# Exploring a minibinder interface through substitutions

The target is a ubiquitin-like protease family profile domain-containing protein from Oryza, possibly just one domain of it.

Target sequence: FSTIFSFCRRCSYQCRSLDRKIAFLDPAVVNFNNQLSKEKEIDDYLFNALVKQNGCDHILLPYLSHHHWILLVINIDDSKICVYDSLRKGTDNYQTIMNALNRAYVKYRRSKRTYGRCAIDATSFRIFENQYIYRQPALTNLCGMYVMWYMLYFVESGHLLPRNAEKLGLETSEMLPHVFTALTD

Starting minibinder: MTVKEIIFQLLSDMRDALDAGNYRRAFMLLMQVDKRLRDEADKDIEDPEVQEQARILNSLYDEFLREIN

A model of the two together, with the target as the first chain:
């Protein structure tokens, strides 16, 4: 858990150095367990994050639920969330965070009514689960390593992993040396 | 050697690398096991050897993370 938190700070620093329009939300704050115990505080955090980071192209959220890490890539302007799940567990695994993000987005859109937008029509995220990303073995706990790899690729390249990355031969063994360097300095 | 025997050898090598403090080698071995174990799990996730290899890898991965923090 602390490894991904430290990795997020490193990626955030690198984004500022590269002038990337990418923000990171804190996975120690926003996770399924915290949503269970302090839902309102997490909803407020998400709303404030949308307000503060509306100038970014993407907001990255590593998210822990039921001992499984996934990456959410949020685009406010396009009303879109891309989901990177190395186990491909499906939408039920992350419904709690999606509901919270949609609640925050409704509130955000109402706070921006000077743009002349109808809150109802433009106030939910479209969800795209990437089905072709690198996947982990079903029995292992390496999902956090995959999330760190997804984040590092995005920060370094400025682009989401392509939908056909596995077909293009971009395998974990070829990409993860960069993750090792980032983890160990 | 069979594929499963190769995986057990790689796990043993990763154990040795961690014990020696060779974290670059331990990480490279982790990546090799991850790739091969994925292939074997896709064939038969209920194979007792596949399940045991995954348990060992998870333990070594947790130790690796503790050692580099």
């Amino acid at each position: 858990f602390s490894t991904i938190f430290s990795f997020c700070r490193r990626c955030s620093y690198q984004c500022r150095s590269l002038d990337r329009k990418i923000a990171f939300l804190d996975p120690a704050v926003v996770n399924f367990n915290n949503q269970l115990s302090k839902e309102k505080e997490i909803d407020d955090y998400l709303f404030n994050a949308l307000v503060k980071q509306n100038g970014c192209d993407h907001i990255l959220l590593p998210y822990l639920s039921h001992h499984h890490w996934i990456l959410l890539v949020i685009n406010i302007d396009d009303s879109k969330i891309c989901v990177y799940d190395s186990l491909r567990k499906g939408t039920d695994n992350y419904q709690t965070i999606m509901n919270a993000l949609n609640r925050a987005y409704v509130k955000y859109r109402r706070s921006k009514r000077t743009y002349g937008r109808c809150a109802i029509d433009a106030t939910s995220f479209r969800i795209f689960e990437n089905q072709y990303i690198y996947r982990q073995p079903a029995l292992t706990n390496l999902c956090g390593m995959y999330v760190m790899w997804y984040m590092l690729y995005f920060v370094e390249s400025g682009h989401l992993l392509p939908r056909n990355a596995e077909k293009l031969g971009l395998e974990t063994s070829e990409m993860l040396p960069h993750v090792f360097t980032a983890l160990t300095d | 050697m069979t594929v499963k025997e190769i995986i057990f050898q790689l796990l043993s090598d990763m154990r040795d690398a961690l014990d020696a403090g060779n974290y670059r080698r331990a990480f490279m071995l982790l990546m090799q096991v991850d790739k091969r174990l994925r292939d074997e799990a896709d064939k038969d996730i209920e194979d007792p050897e596949v399940q045991e290899q995954a348990r060992i890898l998870n333990s070594l991965y947790d130790e690796f993370l503790r050692e580099i923090n």

Nothing here has been measured: all structures and effects on binding are computed predictions.

## 1. K35A/V50R

With K35A/V50R, predicted binding stays put, and the starting design remains the parent sequence. The binder's Lys35 gives up a salt bridge to target Glu171, and its Val50 a faint touch on target Leu139. Neither replacement finds a steady partner, and binder Asp42 loses its salt bridge to target Arg135, so these charge pairs may contribute little overall.

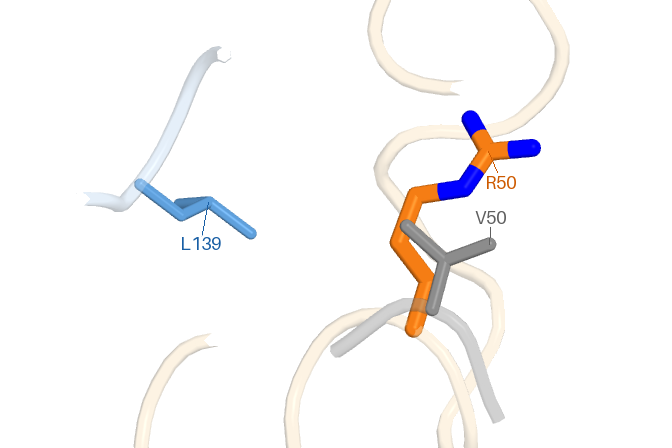
V50R near target Leu139, with the old side chain in gray, the new one in orange and the target in blue. In every panel, a dashed line is a polar contact in that particular model; the text counts only contacts that most of the models share.

## 2. D34E/R38V

Against the parent sequence, D34E/R38V ties on predicted affinity and is not kept. In the parent, binder Asp34 hydrogen-bonds to target Tyr146 and binder Arg38 to the backbone of target Arg135, while both lean on target Pro137. The mutant cannot be placed reliably, so contacts cannot explain the tie.

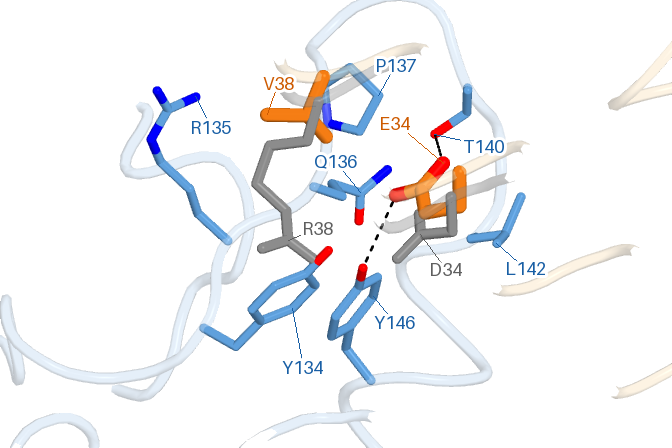
D34E/R38V with target residues including Arg135, Pro137, Leu142 and Tyr146.

## 3. R38I

For R38I, computed affinity is similar to that of the parent sequence, which stays. Isoleucine's side chain cannot donate arginine's hydrogen bond to the backbone of target Arg135. That bond may be dispensable here, although the mutant's position on the target is uncertain.

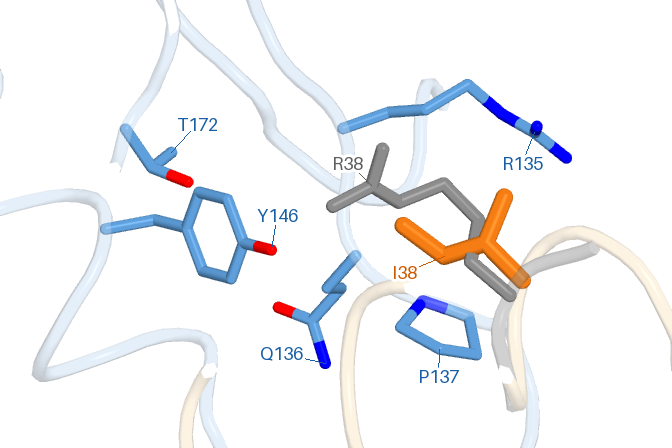
R38I with target residues including Arg135, Gln136 and Pro137.

## 4. K35N

With K35N, predicted binding goes up sharply, and this mutant becomes the parent sequence. Position 35, on the binder's second helix, trades its salt bridge with target Glu171 for a hydrogen bond to target Tyr134. Binder Leu37 and Ile45 also settle against target Pro137 and Ala138, respectively.

The earlier mutant with alanine here only tied, which suggests that the short, polar amide offers something beyond the removal of lysine.

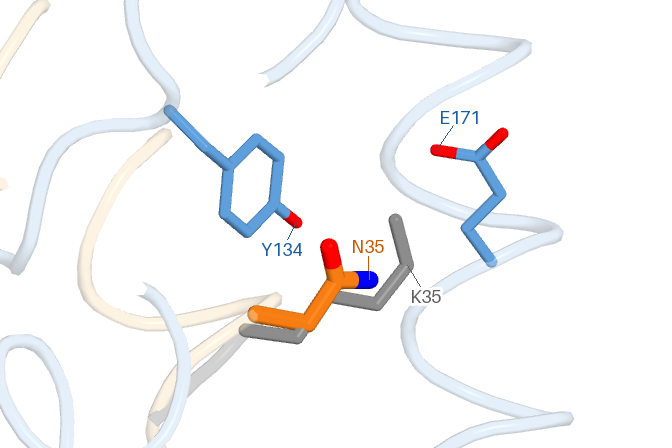
K35N with target Tyr134 and Glu171.

## 5. L37D/A54L

Against the parent sequence, L37D/A54L loses heavily on predicted affinity and is dropped. In the parent, binder Leu37 rests on target Pro137, and Ala54, on the binder's third helix, meets target Leu139. The mutant has no dependable placement. A charge beside the nonpolar proline ring could be costly, as could extra bulk where alanine fits.

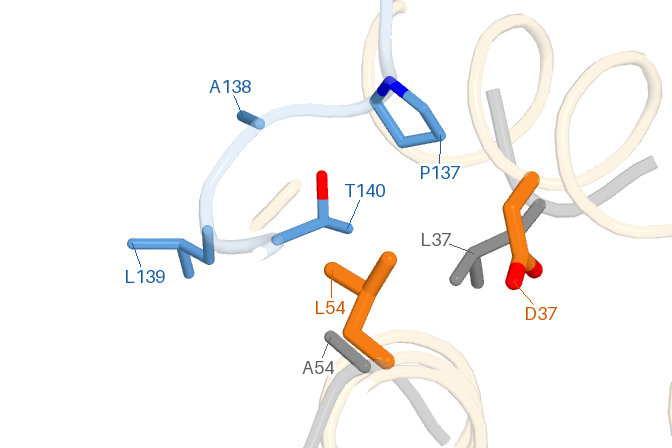
L37D/A54L with target Pro137, Ala138, Leu139 and Thr140.

## 6. L30M/M31G

For L30M/M31G, modelled affinity is higher, and both substitutions join the parent sequence. Previously, binder Met31 lay against target Met145, which binder Leu30 only grazed. Now Met30 takes over that contact, while Gly31 just brushes target Leu176. Binder Phe27 also reaches target Leu183, and binder Met28 reaches target Pro177.

Moving the flexible methionine may let the second helix sit better on this hydrophobic surface, but neither substitution can be credited alone.

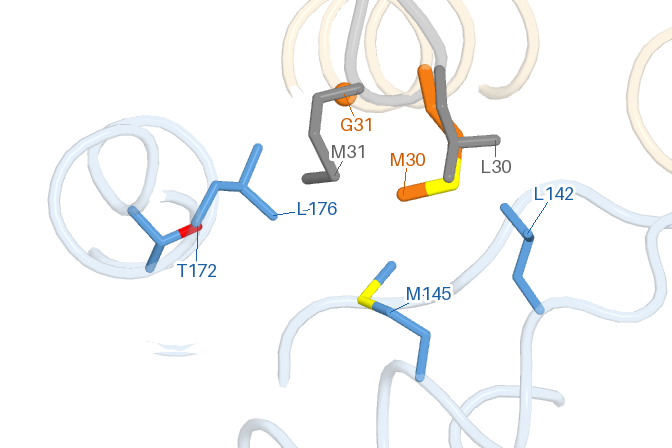
L30M/M31G with target Leu142, Met145, Thr172 and Leu176.

## 7. M28Q/L65F

With M28Q/L65F, predicted binding falls steeply, so the parent sequence stands. Binder Met28 covered target Leu176 and Pro177, whereas polar Gln28 only skims the proline. The binder's larger Phe65 adds target Met148 and Leu183, but binder Phe27 and Ile68 both lose Leu183. The new ring may be displacing useful packing.

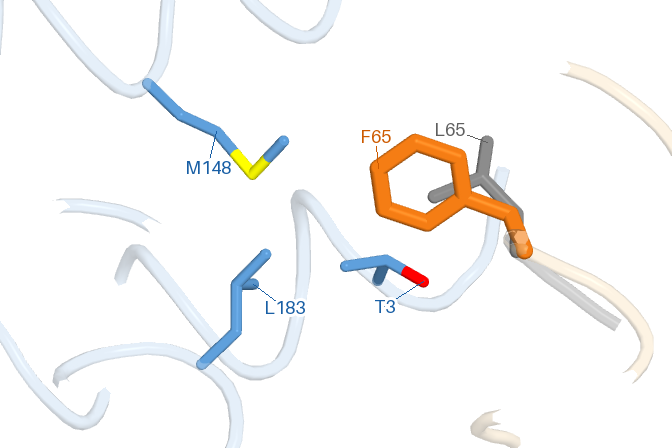
L65F with target Thr3, Met148 and Leu183.

## 8. A41V/N58E

Against the parent sequence, A41V/N58E loses by a wide margin on computed affinity and is discarded. Binder Ala41 hardly reaches target Ala138, but binder Asn58 hydrogen-bonds to the target backbone at Leu139 and Asn141. Glutamate is longer, charged and lacks asparagine's hydrogen-bond donor. That is a plausible cause, though the mutant's pose is uncertain and valine may contribute.

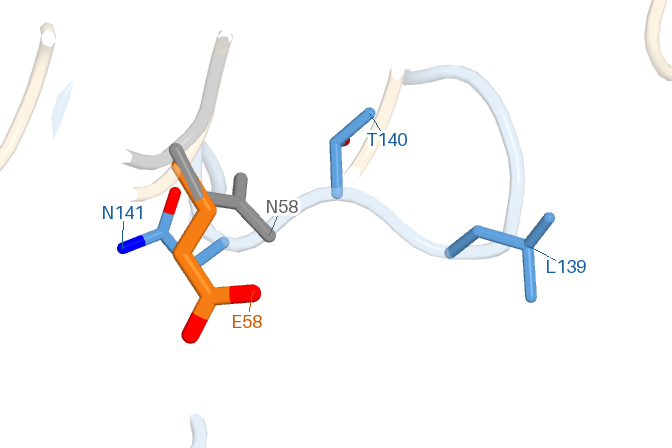
N58E with target Leu139, Thr140 and Asn141.

## 9. D42T/N58Y

For D42T/N58Y, predicted affinity is far lower, and the parent sequence is retained. Threonine cannot form binder Asp42's salt bridge with target Arg135, and a bulky tyrosine is unlikely to reproduce binder Asn58's bonds to the target backbone. Again, no reliable pose emerges. Two large losses point toward Asn58, although neither mutant isolates it.

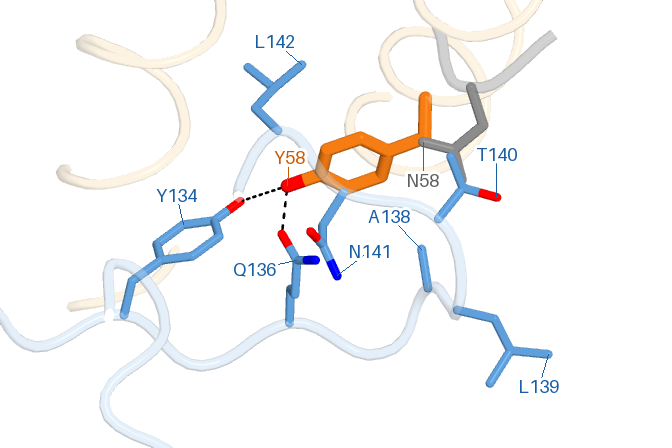
N58Y with target residues including Leu139, Thr140 and Asn141.

## 10. R24M/F27I

With R24M/F27I, modelled binding holds level, and neither substitution is adopted. Binder Met24 lies on target Phe180 as arginine did. The binder's smaller Ile27 gains target Pro177 but gives up Met145, Val179 and Leu183. New hydrogen bonds from the binder backbone at Gly31 and Asn35 to target Thr172 may offset the lost packing.

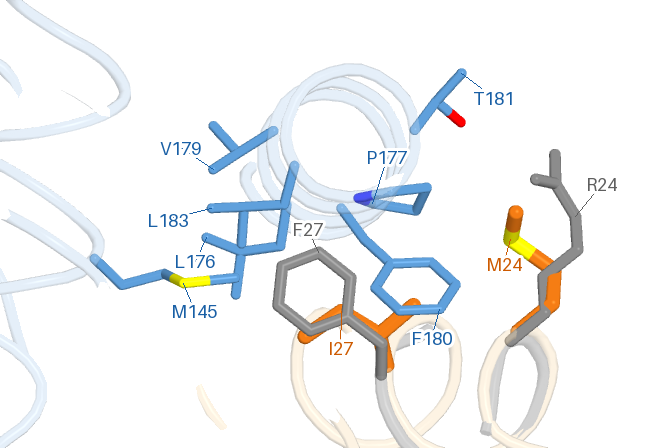
R24M/F27I with target residues including Met145, Leu176, Phe180 and Leu183.

## 11. A41Q/N69A

Against the parent sequence, A41Q/N69A draws on predicted affinity and is set aside. The binder's longer Gln41 hydrogen-bonds to the target backbone at Ala138 and Leu139. Meanwhile, the bonds from binder Asn69 to target Thr3 and from binder Asp62 to target Asn141 disappear. The gains and losses may simply cancel.

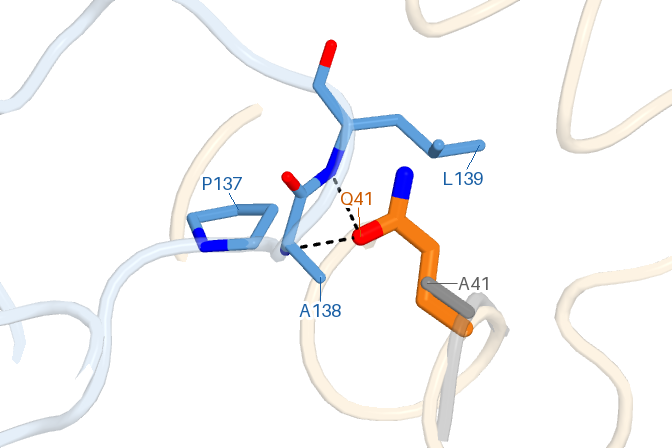
A41Q with target Pro137, Ala138 and Leu139.

## 12. D34A/N69Q

For D34A/N69Q, computed affinity is higher, making this the new parent sequence. Binder Ala34 keeps target Pro137 but sheds aspartate's contacts with target Leu142 and Tyr146. At the binder's tip, Gln69 only grazes target Phe1, and the hydrogen bond to target Thr3 is gone. Binder Arg38 adds packing against target Gln136.

These contacts do not readily explain the gain. Perhaps alanine avoids the cost of stripping water from a charged group in partly nonpolar surroundings, but the two substitutions cannot be separated.

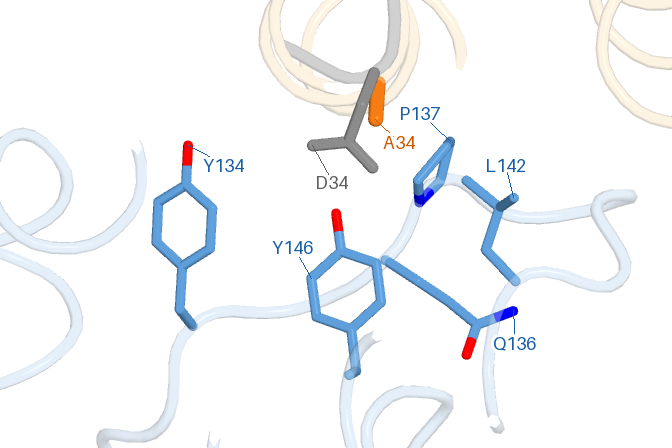
D34A with target residues including Pro137, Leu142 and Tyr146.

## 13. R24N

With R24N, predicted binding goes down, so arginine stays. Binder Asn24 still touches target Phe180, but binder Phe27 loses target Leu183, and binder Met28 loses target Leu176 and Pro177. Since methionine was tolerated here alongside F27I, a long side chain may matter more than a positive charge.

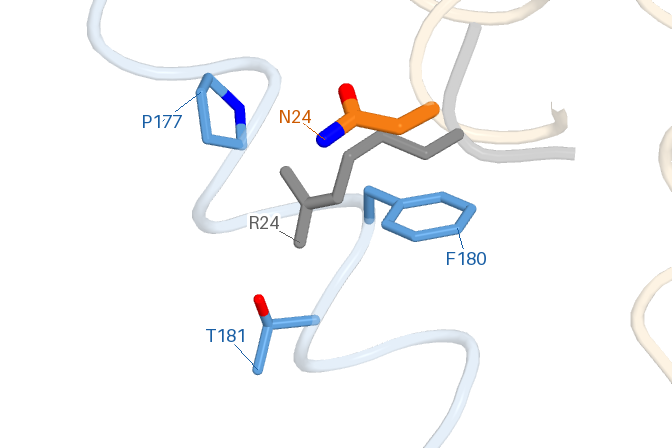
R24N with target Pro177, Phe180 and Thr181.

## 14. A34K

Against the parent sequence, A34K loses on modelled affinity and is not carried forward. Where alanine met only target Pro137, lysine also reaches target Leu142, Met145 and Tyr146 and forms a salt bridge with target Glu171. The extra contacts may not repay the cost of confining a long, charged side chain.

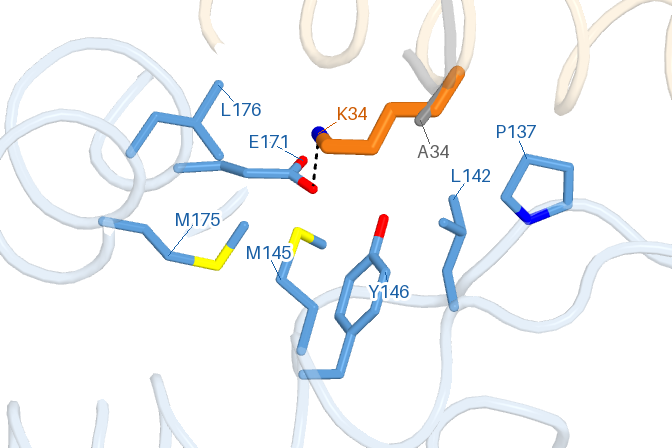
A34K with target residues including Pro137, Leu142, Tyr146 and Glu171.

## 15. Y61F/F64L

For Y61F/F64L, predicted affinity is lower, and the parent sequence remains. On the binder's third helix, Phe61 keeps tyrosine's contacts with target Asn141, Leu142 and Met145, but Leu64 no longer holds target Phe180. Binder Phe27 also slips off target Met145. The lost aromatic pairing is a likely cause, though the missing hydroxyl could matter too.

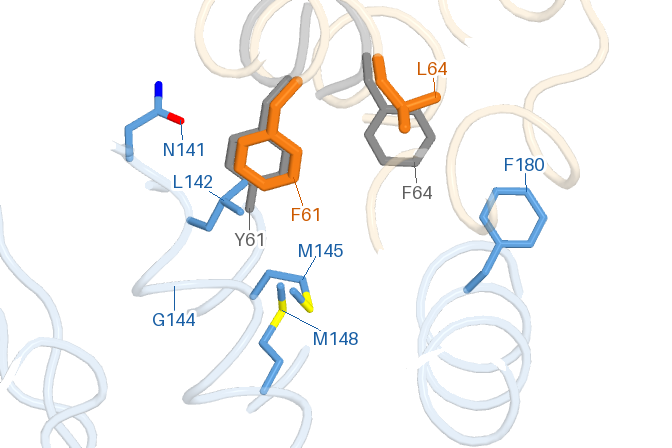
Y61F/F64L with target residues including Asn141, Met145 and Phe180.

## 16. F27I/L37V

With F27I/L37V, computed binding declines, and the pair is dropped. Binder Val37 still meets target Pro137, while binder Ile27 gains target Pro177 but misses Val179 and Leu183. Binder Met28 and Ile68 lose target Leu176 and Leu183, respectively. Both F27I mutants share these losses, so the earlier tie may reflect compensation by the bonds to target Thr172, or valine may carry its own cost.

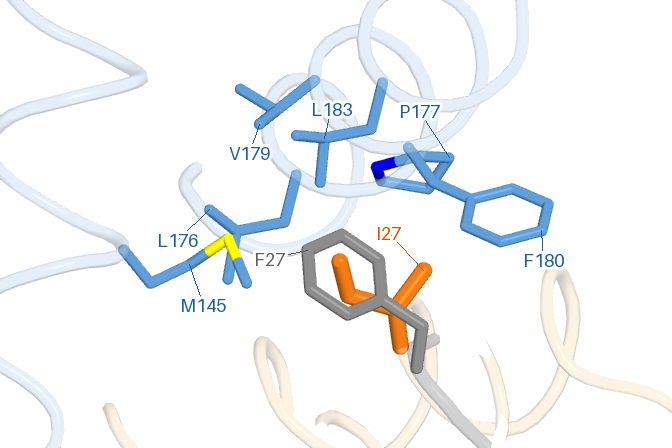
F27I with target residues including Met145, Val179, Phe180 and Leu183.

## 17. N35F/R38I

Against the parent sequence, N35F/R38I loses on predicted affinity and is left behind. Binder Asn35 has no steady partner in this parent, whereas Phe35 lies against target Gly169 and Glu171. Binder Ile38 loses arginine's hydrogen bond to the backbone of target Arg135 and its contact with target Gln136. R38I alone tied, which casts suspicion on phenylalanine, but that was in a different parent.

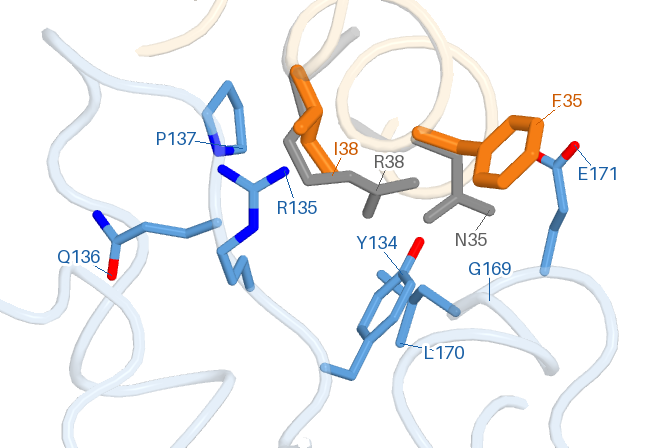
N35F/R38I with target residues including Arg135, Pro137, Gly169 and Glu171.

## 18. L37V/Q51S

For L37V/Q51S, modelled affinity is far lower, and the parent sequence is kept. Binder Val37 still rests on target Pro137, and binder Ser51 skims target Leu139 as glutamine did, so the contacts leave the drop unexplained. Both new residues favor helices less than those they replace, which might unsettle the binder.

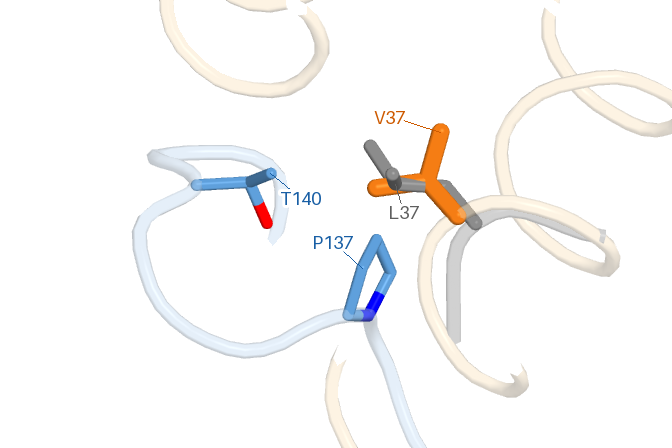
L37V with target Pro137 and Thr140.

## What this target wants from a binder

The best design is mutant 12, which carries L30M/M31G/D34A/K35N/N69Q. It is predicted to bind far better than the starting design, with a confidently modelled interface.

Final sequence: MTVKEIIFQLLSDMRDALDAGNYRRAFMLMGQVANRLRDEADKDIEDPEVQEQARILNSLYDEFLREIQ

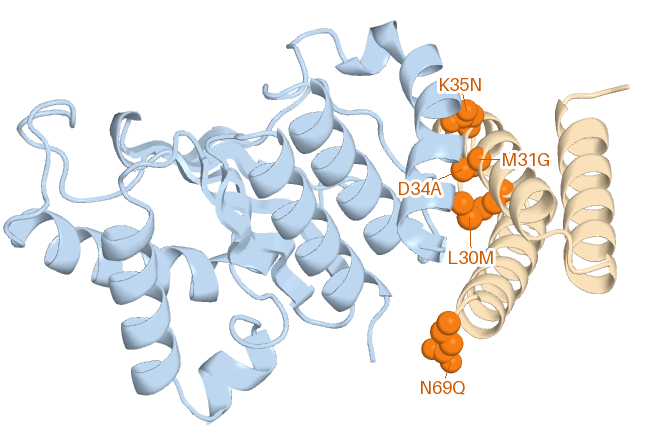
The final complex, with the target in pale blue, the binder in pale orange and side chains that differ from the start as orange spheres.

The predictions favor broad hydrophobic cover of the target's helical surface at Met145, Leu176, Pro177, Phe180 and Leu183. The binder supplies this with aromatic Tyr23, Phe27, Tyr61 and Phe64, nonpolar Met28 and Ile68, a long side chain at position 24, and Met30 paired with Gly31.

Along the target loop from Arg135 to Asn141, they favor a small, uncharged residue at binder position 34, leucine at 37 against target Pro137, and asparagine at 58 to bond with the target backbone. Binder Ile45 and Ala54 meet target Leu139, while binder Arg38 and Asp42 engage target Arg135. Asparagine at binder position 35 gives the only gain traceable to a single substitution, even though its hydrogen bond does not persist.

The predictions argue against lysine at binder position 34 and asparagine at 24. On evidence from paired substitutions, they also discourage replacing the binder's Met28, Leu37, Asn58 or Phe64. Extra contacts alone are a poor guide, since several mutants add them with no predicted benefit.